Mutations in a minibinder designed against a CobW C-terminal domain

The target is a CobW C-terminal domain-containing protein from a Deltaproteobacteria bacterium, possibly just one domain of it, with the sequence: MKSVDGQVIPVEVERVWAAQHEHDDEVGSVAIEVYGDVAPEKFNVWMGNLIRERGVDIFRTKGFISFAGEPERFVFQGVHMLITGQPDRPWGDAPRRNQLVFIGRNLDEESMTQGFKSCLV

The starting binder, 68 residues long, is: DREEVLRLAKRMLDALDEAARKNPIYRKMAKKQKRLIRKEVRAFKKTGDSSRLRAQYRFAIMIGFFDQ

Predicted starting complex, target first:
């Protein structure tokens, strides 16, 4: 429970507050949207490397992916490093599109976008 | 093969239980995902169609889900 009415705050609380704000300076999001089919083996390598290198900095993930050869849209979701995914619904006549959203700190939008695009067939 | 598909599902369920045990932050997501997997197992038992469970399992392998 916090007070916002100008109450004096102990030093320990000030240190925690400062640390939280310091880390929040670089919190942002990366959104990737591109049409085309994703090669599963390339995505495996790219996502695996991303999780190993940046996983502690990624707080939330979500999206959907058009995997080559798969008739259904694949949705995924993540909280920190726990990421799961499953088929959602058939593409049918819908344009095959990919959308990925990552929320975290110190994320490199250009690098992540180009890395994902390199997974396209 | 029916027994193979049930083993894949059990492996995913067990891994979600382990994740929730190791870190409370995962409990809500793990519970939700287990409910989804159990629903897909029931559908598989009713229809014989394993494609959705196999696709979910392949994704888990792909992202290193079991390498915790």
């Amino acid at each position: 429970m916090k007070s916002v009415d100008g109450q004096v705050i102990p030093v320990e609380v000030e240190r925690v507050w400062a640390a939280q704000h310091e880390h929040d300076d670089e919190v942002g999001s990366v959104a990737i949207e591109v049409y085309g089919d994703v090669a599963p083996e390339k995505f495996n390598v790219w996502m695996g490397n991303l999780i190993r290198e940046r996983g502690v900095d990624i707080f939330r993930t979500k999206g959907f992916i058009s995997f080559a050869g798969e008739p259904e849209r694949f949705v995924f979701q993540g909280v920190h490093m726990l990421i799961t995914g499953q088929p959602d619904r058939p593409w049918g006549d819908a344009p095959r599109r990919n959308q990925l959203v990552f929320i975290g700190r110190n994320l490199d939008e250009e690098s992540m976008t180009q890395g994902f695009k390199s997974c396209l067939v | 093969d029916r027994e193979e598909v049930l083993r894949l599902a059990k492996r995913m369920l067990d891994a979600l239980d382990e994740a929730a045990r190791k870190n409370p932050i995962y409990r809500k997501m793990a519970k939700k995902q287990k409910r989804l997997i159990r629903k897909e197992v029931r559908a598989f038992k009713k229809t014989g169609d394993s494609s959705r469970l196999r696709a979910q399992y392949r994704f888990a392998i792909m992202i290193g889900f079991f390498d915790q």

The site centers on target strands bearing Phe74, Phe76 and the stretch from Leu82 to Pro87, bordered by Phe67, Glu70, Glu72 and a helix carrying Pro40, Phe43 and Asn44. The binder meets it mainly with its second and third helices. All structures and binding outcomes here are computed, not measured. Each design is compared with its parent, the best binder up to that point. Mutations always refer to binder residues.

Design 1 combines Leu36→Ala in the second helix with Ile63→Thr in the third. The original residues touch target Gln86 and Ile83, respectively. In simulations of the complex, this variant binds about as favorably as the parent, which is kept. Ala36 has no steady contact, while Thr63 stays against target Ile83 and hydrogen-bonds to its backbone. A loss and a gain may cancel, or both may be minor.

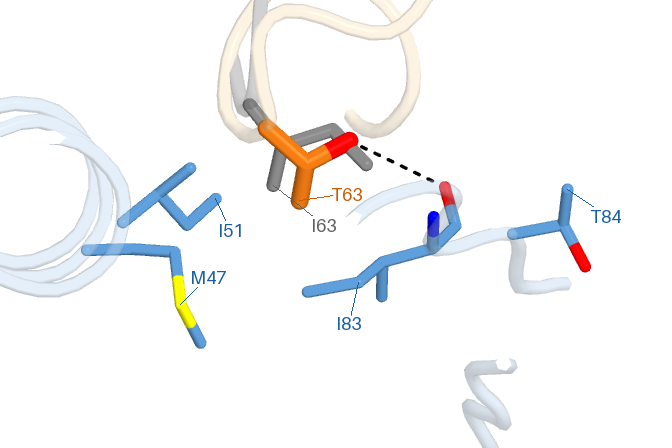
Ile63→Thr beside target Met47, Ile51, Ile83 and Thr84, with the old side chain gray, the new one orange and target residues blue. Only one of the repeated predictions is pictured each time, with dashes for its possible hydrogen bonds; the description keeps to bonds found in a majority of the models.

Design 2 carries Ile25→Glu in the second helix and Ala55→Ile and Phe59→Leu in the third. Ile25 touches target His80, Ala55 meets target Phe74 and Pro87, and Phe59 lies among target Phe67, Phe74, Phe76, Thr84 and Gly85. Relative to the parent, this design is predicted to bind far worse, and it is discarded. The complex cannot be modelled reliably, so the new contacts are unknown. Added charge, crowding at position 55 or the missing aromatic ring could each contribute.

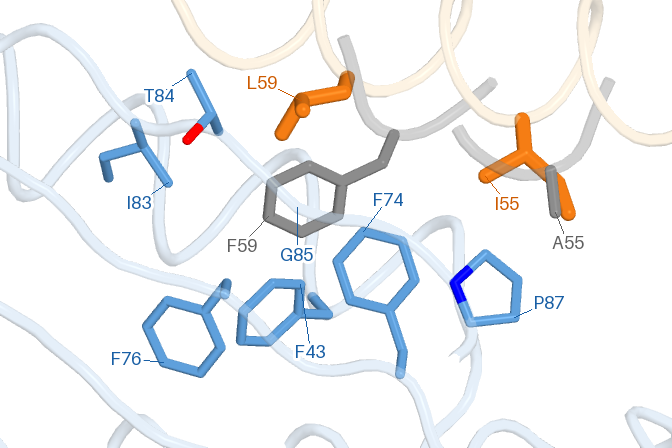
Phe59→Leu and Ala55→Ile with target Phe43, Phe74, Phe76, Ile83, Thr84, Gly85 and Pro87.

Design 3 introduces Glu18→Arg, Ile25→Leu and Met29→Leu. Glu18, in the first helix, has no steady contact. In the second, Ile25 touches target His80, and Met29 spans target Gln77 to Val79 and Leu82 to Thr84. This form is predicted to grip the target more tightly and becomes the parent. Arg18 also lacks a partner, Leu25 only grazes target Val79 and His80, and Leu29 covers target Gln77 to Val79 and Leu82. The contacts do not explain the gain, though leucine's taste for helices may help, and no single mutation can be credited.

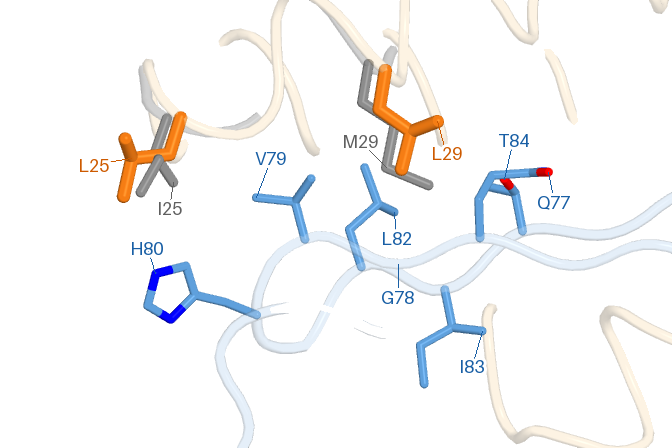
Met29→Leu and Ile25→Leu with target Gln77, Gly78, Val79, His80, Leu82, Ile83 and Thr84.

Design 4 makes one mutation, Gln56→Met, where the third helix rests against target Gln86. Once it is introduced, the predicted interaction strengthens, and this design becomes the parent. Met56 keeps that partner and binder Leu29 reaches target Thr84, although binder Ala19 leaves target Leu82 and binder Gln33 loses its hydrogen bond to target Gln86. A flexible nonpolar chain is plausibly easier to bury here than an amide, which must shed water.

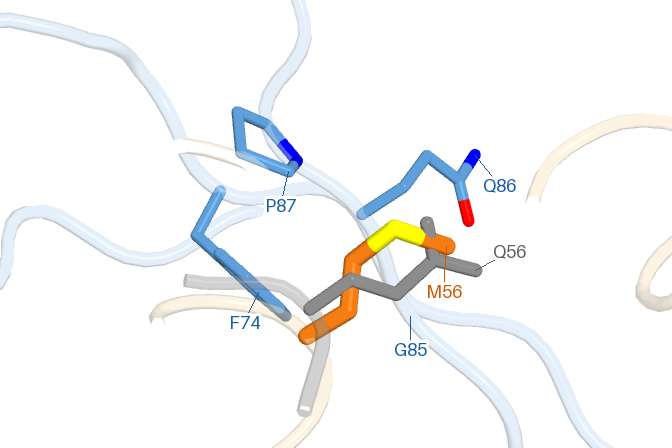
Gln56→Met with target Phe74, Gly85, Gln86 and Pro87.

Design 5 combines Phe59→Ile, Ile61→Val and Gln68→Glu. Phe59 now occupies a pocket formed by target Phe43, Phe67, Phe74, Phe76 and Ile83 to Gly85, while Ile61 and the terminal Gln68 merely brush target Asn44 and Met81, respectively. These mutations are expected to make a far looser binder and are dropped. Ile59 touches only target Phe74 and Gly85 to Pro87, the Val61 backbone hydrogen-bonds to target Asn44, and Glu68 has no steady contact. Withdrawal from most of the aromatic pocket is the most plausible cause, though it is not isolated.

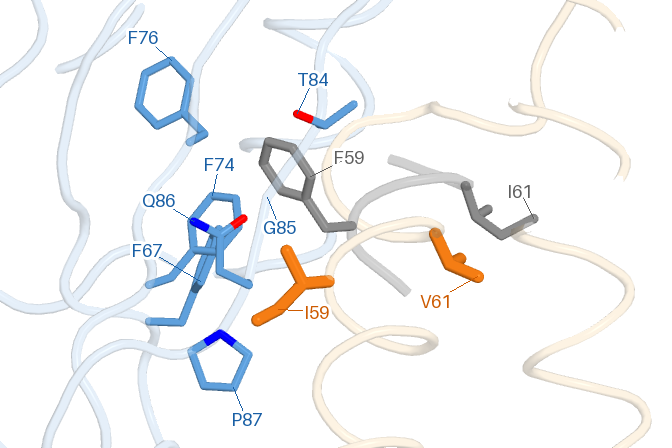
Phe59→Ile and Ile61→Val with target Phe67, Phe74, Phe76 and Thr84 to Pro87.

Design 6 pairs Met56→Leu with Arg58→Lys in the third helix. Met56 touches target Gln86, and Arg58 forms a salt bridge with target Glu70. The simulated variant binds far less favorably than the parent and is discarded. Both contacts survive and a few appear elsewhere, but binder Phe59 loses target Phe43 and Ile83, and binder Arg52 loses its hydrogen bond to the target Pro87 backbone. These conservative mutations may shift how the helix sits.

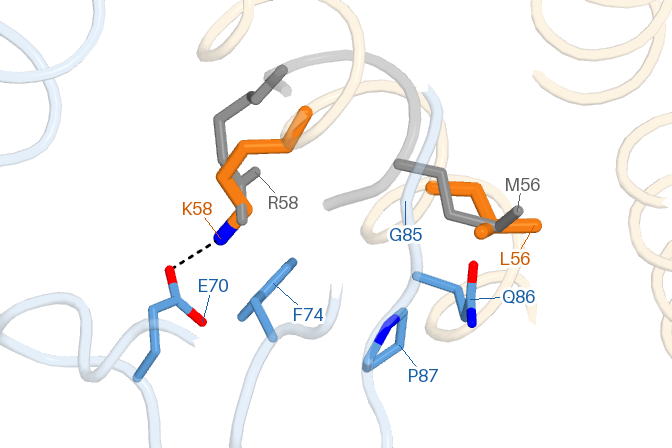
Met56→Leu and Arg58→Lys with target Glu70, Phe74, Gly85, Gln86 and Pro87.

Design 7 carries Met56→Tyr, beside target Gln86, and Phe59→Tyr, in the aromatic pocket. It is predicted to bind worse than the parent, which stays. Tyr56 touches target Gln86 and Pro87. Tyr59 hydrogen-bonds to target Glu70 and keeps target Phe67 and Phe74, but leaves target Phe43 and Phe76, while binder Met62 loses target Phe43 and Asn44. The new hydrogen bond apparently does not repay the lost nonpolar contact.

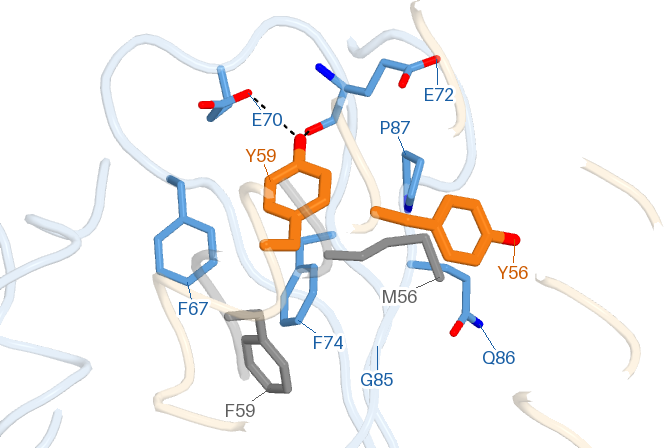
Phe59→Tyr and Met56→Tyr with target Phe67, Glu70, Glu72, Phe74, Gly85, Gln86 and Pro87.

Design 8 combines Ile63→Thr with Phe65→Leu in the binder's tail. Ile63 lies against target Met47 and Ile83, and Phe65 against target Leu82. This form is expected to grip the target more tightly and becomes the parent. Thr63 hydrogen-bonds to the target Ile83 backbone, Leu65 only skims target Leu82, and binder Gln68 gains a hydrogen bond to the target Met81 backbone. Threonine may suit an exposed strand by offering both a hydroxyl and a methyl group. It brought no net gain in design 1, however, so the credit belongs to the pair.

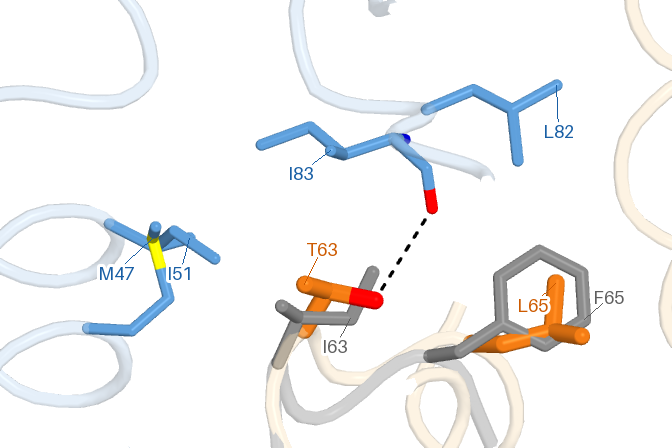
Ile63→Thr and Phe65→Leu with target Met47, Ile51, Leu82 and Ile83.

Design 9 makes the mutation Gln68→Asn, shortening the residue that hydrogen-bonds to the target Met81 backbone. With it, the modelled interaction persists essentially unaltered, and the parent is kept. Asn68 has no steady contact, suggesting that a hydrogen bond from the chain's end is worth little.

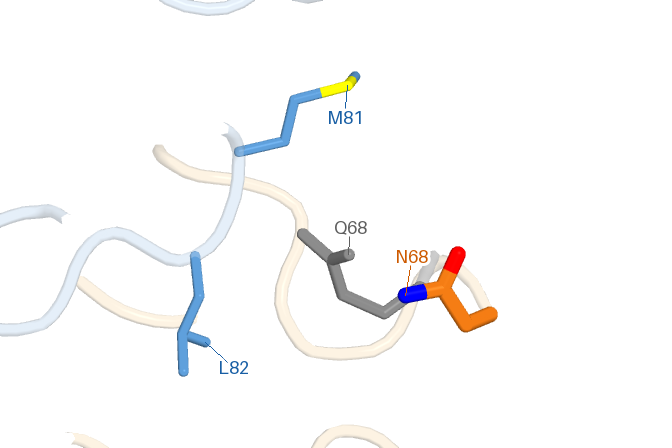
Gln68→Asn with target Met81 and Leu82.

Design 10 introduces Gln33→Glu, Arg52→Gln and Phe59→His. Gln33, in the second helix, touches target Thr84 and hydrogen-bonds to the target Gly85 backbone. Arg52, in the third, pairs with target Glu72 and hydrogen-bonds to the target Pro87 backbone, and Phe59 fills the pocket. The result is predicted to be a far looser binder and is discarded. No reliable binding arrangement emerges. Glutamate cannot donate a side-chain hydrogen bond, glutamine cannot form a salt bridge and histidine is polar, so any of them could be responsible.

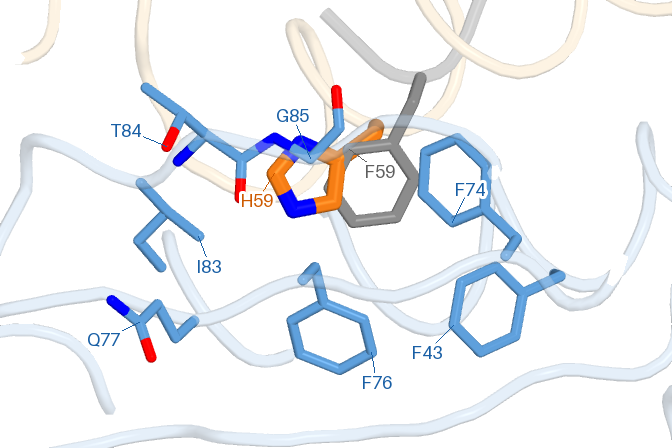
Phe59→His with target Phe43, Phe74, Phe76, Gln77, Ile83, Thr84 and Gly85.

Design 11 pairs Gln33→Asn, beside target Thr84 and Gly85, with Met62→Phe, where the third helix meets target Pro40, Phe43, Asn44 and Phe67. In simulations it binds about as favorably as the parent, which stays. Asn33 keeps target Thr84 but not the hydrogen bond, and Phe62 keeps all of methionine's partners. This patch seems to accept either large nonpolar side chain.

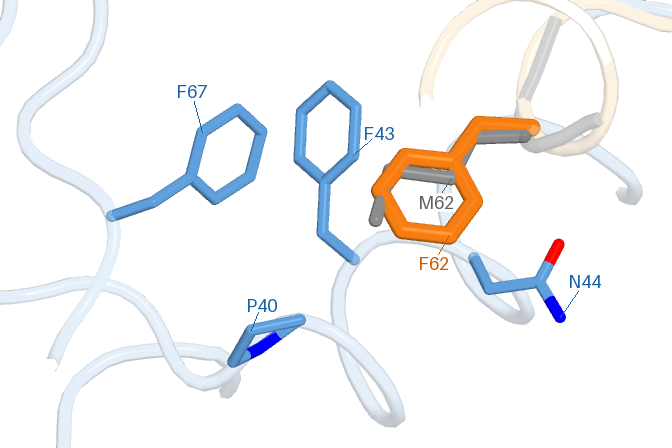
Met62→Phe with target Pro40, Phe43, Asn44 and Phe67.

Design 12 makes Phe59→Tyr alone, adding a hydroxyl to the ring in the aromatic pocket. Relative to the parent, it is expected to bind far worse and is dropped. Tyr59 keeps target Phe67 and Phe74 but trades the rest of the pocket for target Gln86 and Pro87. Binder Ala55 loses target Phe74, and binder Met62 loses its side-chain contact with target Phe43 and Asn44. The pocket seems to offer the hydroxyl neither room nor a partner, displacing the ring and its neighbors.

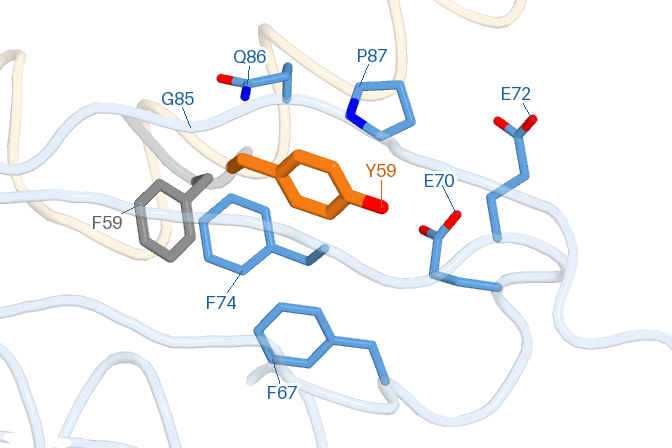
Phe59→Tyr with target Phe67, Glu70, Glu72, Phe74, Gly85, Gln86 and Pro87.

Design 13 combines Ala55→Ser, next to target Phe74, with Phe59→Leu in the pocket. This form is predicted to grip the target far less tightly and is discarded. Ser55 touches target Phe74 and Pro87, but Leu59 retains only target Phe67, Phe74 and Gly85. Leucine may be too short to replace the ring, and serine's polarity may add to the cost.

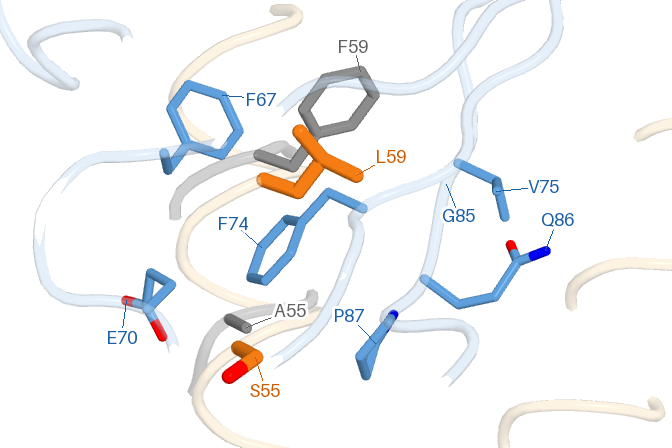
Phe59→Leu and Ala55→Ser with target Phe67, Glu70, Phe74, Val75, Gly85, Gln86 and Pro87.

Design 14 carries Leu36→Gln, beside target Gln86, and Phe59→Met in the pocket. Once they are introduced, the computed interaction weakens greatly, and the parent stays. Gln36 keeps its partner, whereas Met59 reaches only target Phe74 and Phe76. The likelier cause is that a slender chain cannot fill the space of a flat ring.

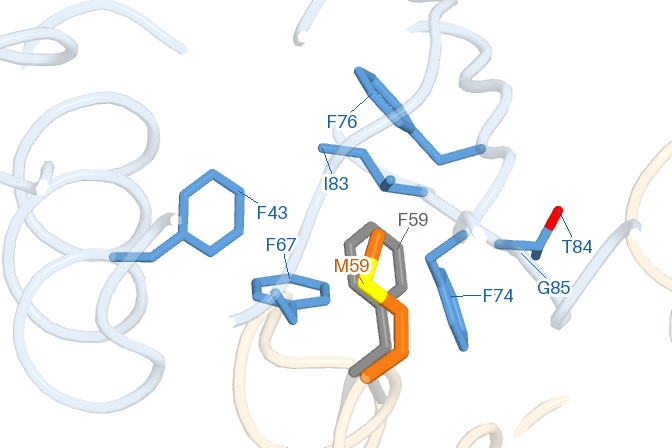
Phe59→Met with target Phe43, Phe67, Phe74, Phe76, Ile83, Thr84 and Gly85.

Design 15 makes the mutation Leu8→Asp in the first helix, at a position without steady target contact. The binder is predicted to be neither tighter nor looser, and the parent is kept. Asp8 makes no contact either, presumably lying too far from the site to matter.

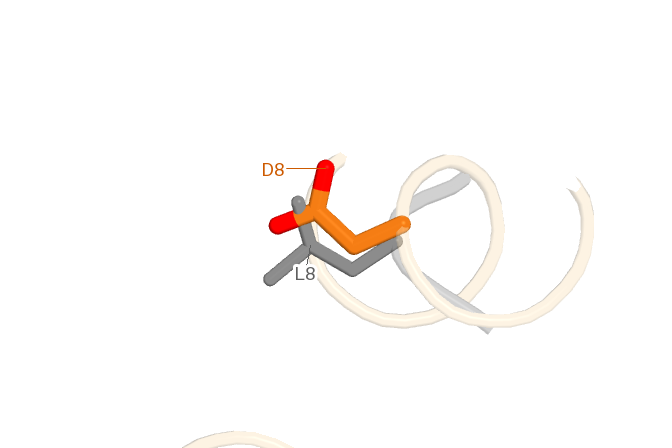
Leu8→Asp, with no target residue close enough to be drawn.

Design 16 introduces Gln68→Tyr, replacing the terminal residue that hydrogen-bonds to target Met81. The simulated variant binds about as favorably as the parent and is not carried forward. Tyr68 only brushes target Met81 and Leu82, again suggesting that this position contributes little.

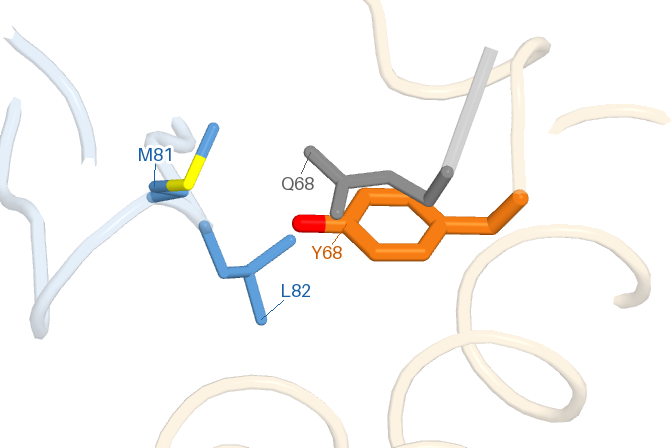
Gln68→Tyr with target Met81 and Leu82.

Design 17 combines Arg52→Lys, Met62→Leu and Gln68→Ser. Arg52 engages target Glu72 and Pro87, Met62 covers the patch around target Phe43, and Gln68 reaches target Met81. This design is predicted to bind worse than the parent and is dropped. Lys52 keeps the salt bridge but loses the backbone hydrogen bond, Leu62 misses target Phe43, and Ser68 has no steady contact. Binder Phe59 also loses target Phe43, and binder Thr63 its hydrogen bond. Shorter side chains at positions 52 and 62 may together unsettle the helix.

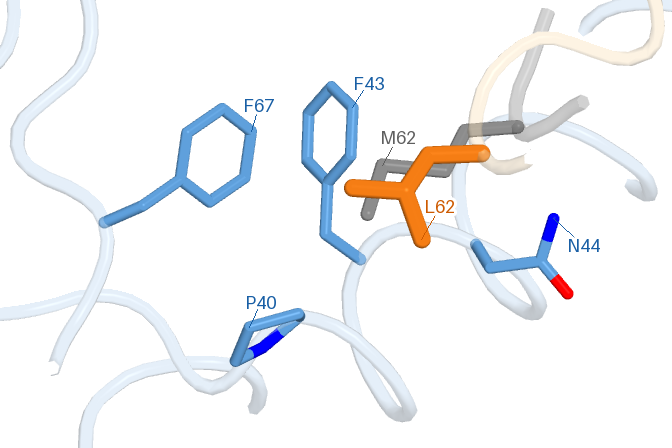
Met62→Leu with target Pro40, Phe43, Asn44 and Phe67.

Design 18 makes the mutation Arg58→Ile, at the salt bridge with target Glu70. This form is expected to grip the target about as tightly, and the parent stays. Ile58 has no steady contact, so the bridge appears dispensable, perhaps because water competes for the charges. This points to Met56→Leu as the likelier cause of the loss in design 6, although the parents differ.

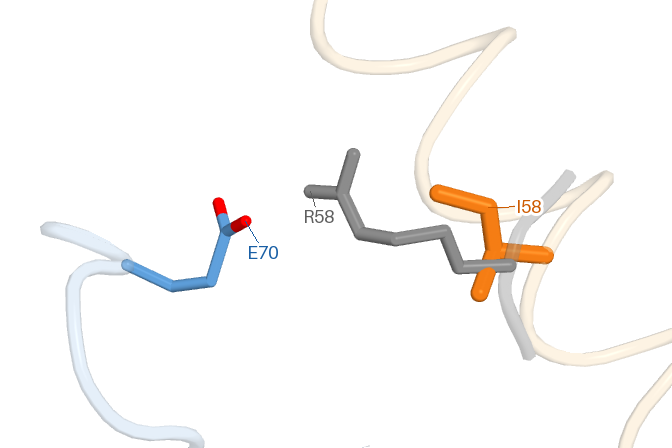
Arg58→Ile with target Glu70.

Design 19 carries Leu8→Asp and Lys10→Gln, at first-helix positions without steady contacts, and Leu36→Val, beside target Gln86. The predicted interaction is essentially unaltered, and the parent is kept. Val36 still touches target Gln86, and Asp8 and Gln10 remain unengaged. Binder Arg52 loses its backbone hydrogen bond to target Pro87, suggesting that this bond is not essential by itself.

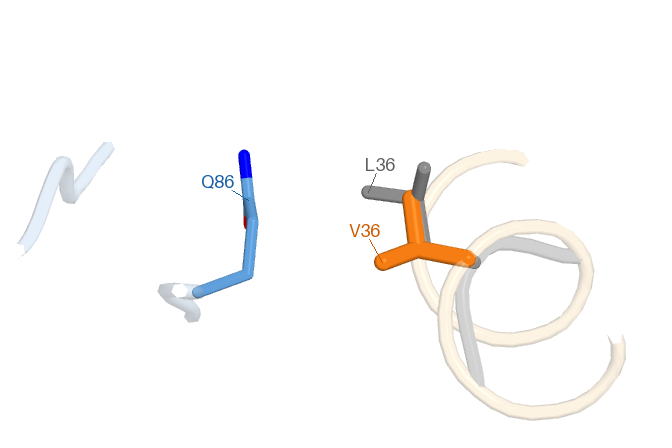
Leu36→Val with target Gln86.

The best binder overall is design 8, which carries Glu18→Arg, Ile25→Leu, Met29→Leu, Gln56→Met, Ile63→Thr and Phe65→Leu. Its interface is modelled with confidence, and it is predicted to bind far better than the starting design. Its sequence is: DREEVLRLAKRMLDALDRAARKNPLYRKLAKKQKRLIRKEVRAFKKTGDSSRLRAMYRFAIMTGLFDQ

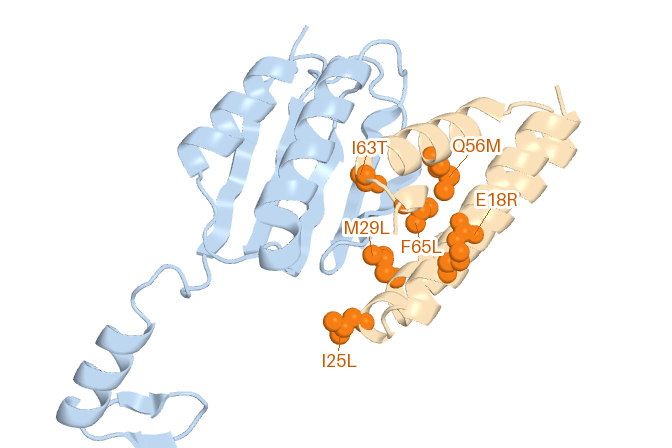
The whole final complex, with the target pale blue, the binder pale orange and side chains that differ from the start as orange spheres.

Above all, the predictions favor phenylalanine at binder position 59, in the pocket lined by target Phe43, Phe67, Phe74 and Phe76. Every design replacing it is predicted to fare worse, although only tyrosine is tested alone. The predictions also favor methionine at 56, against target Gln86 and Pro87, and accept methionine or phenylalanine at 62, reaching target Phe43. Binder Leu29 across the target strands and Thr63 at the target Ile83 backbone belong to favorable combinations, while Ala55 and Arg52 are best retained on the evidence of combined mutations. Binder positions 8, 10, 36 and 68 appear tolerant, and position 58 can do without its salt bridge. What the predictions disfavor is a smaller or more polar side chain at 59, and combinations, even conservative ones, that draw the third helix away from target Phe43.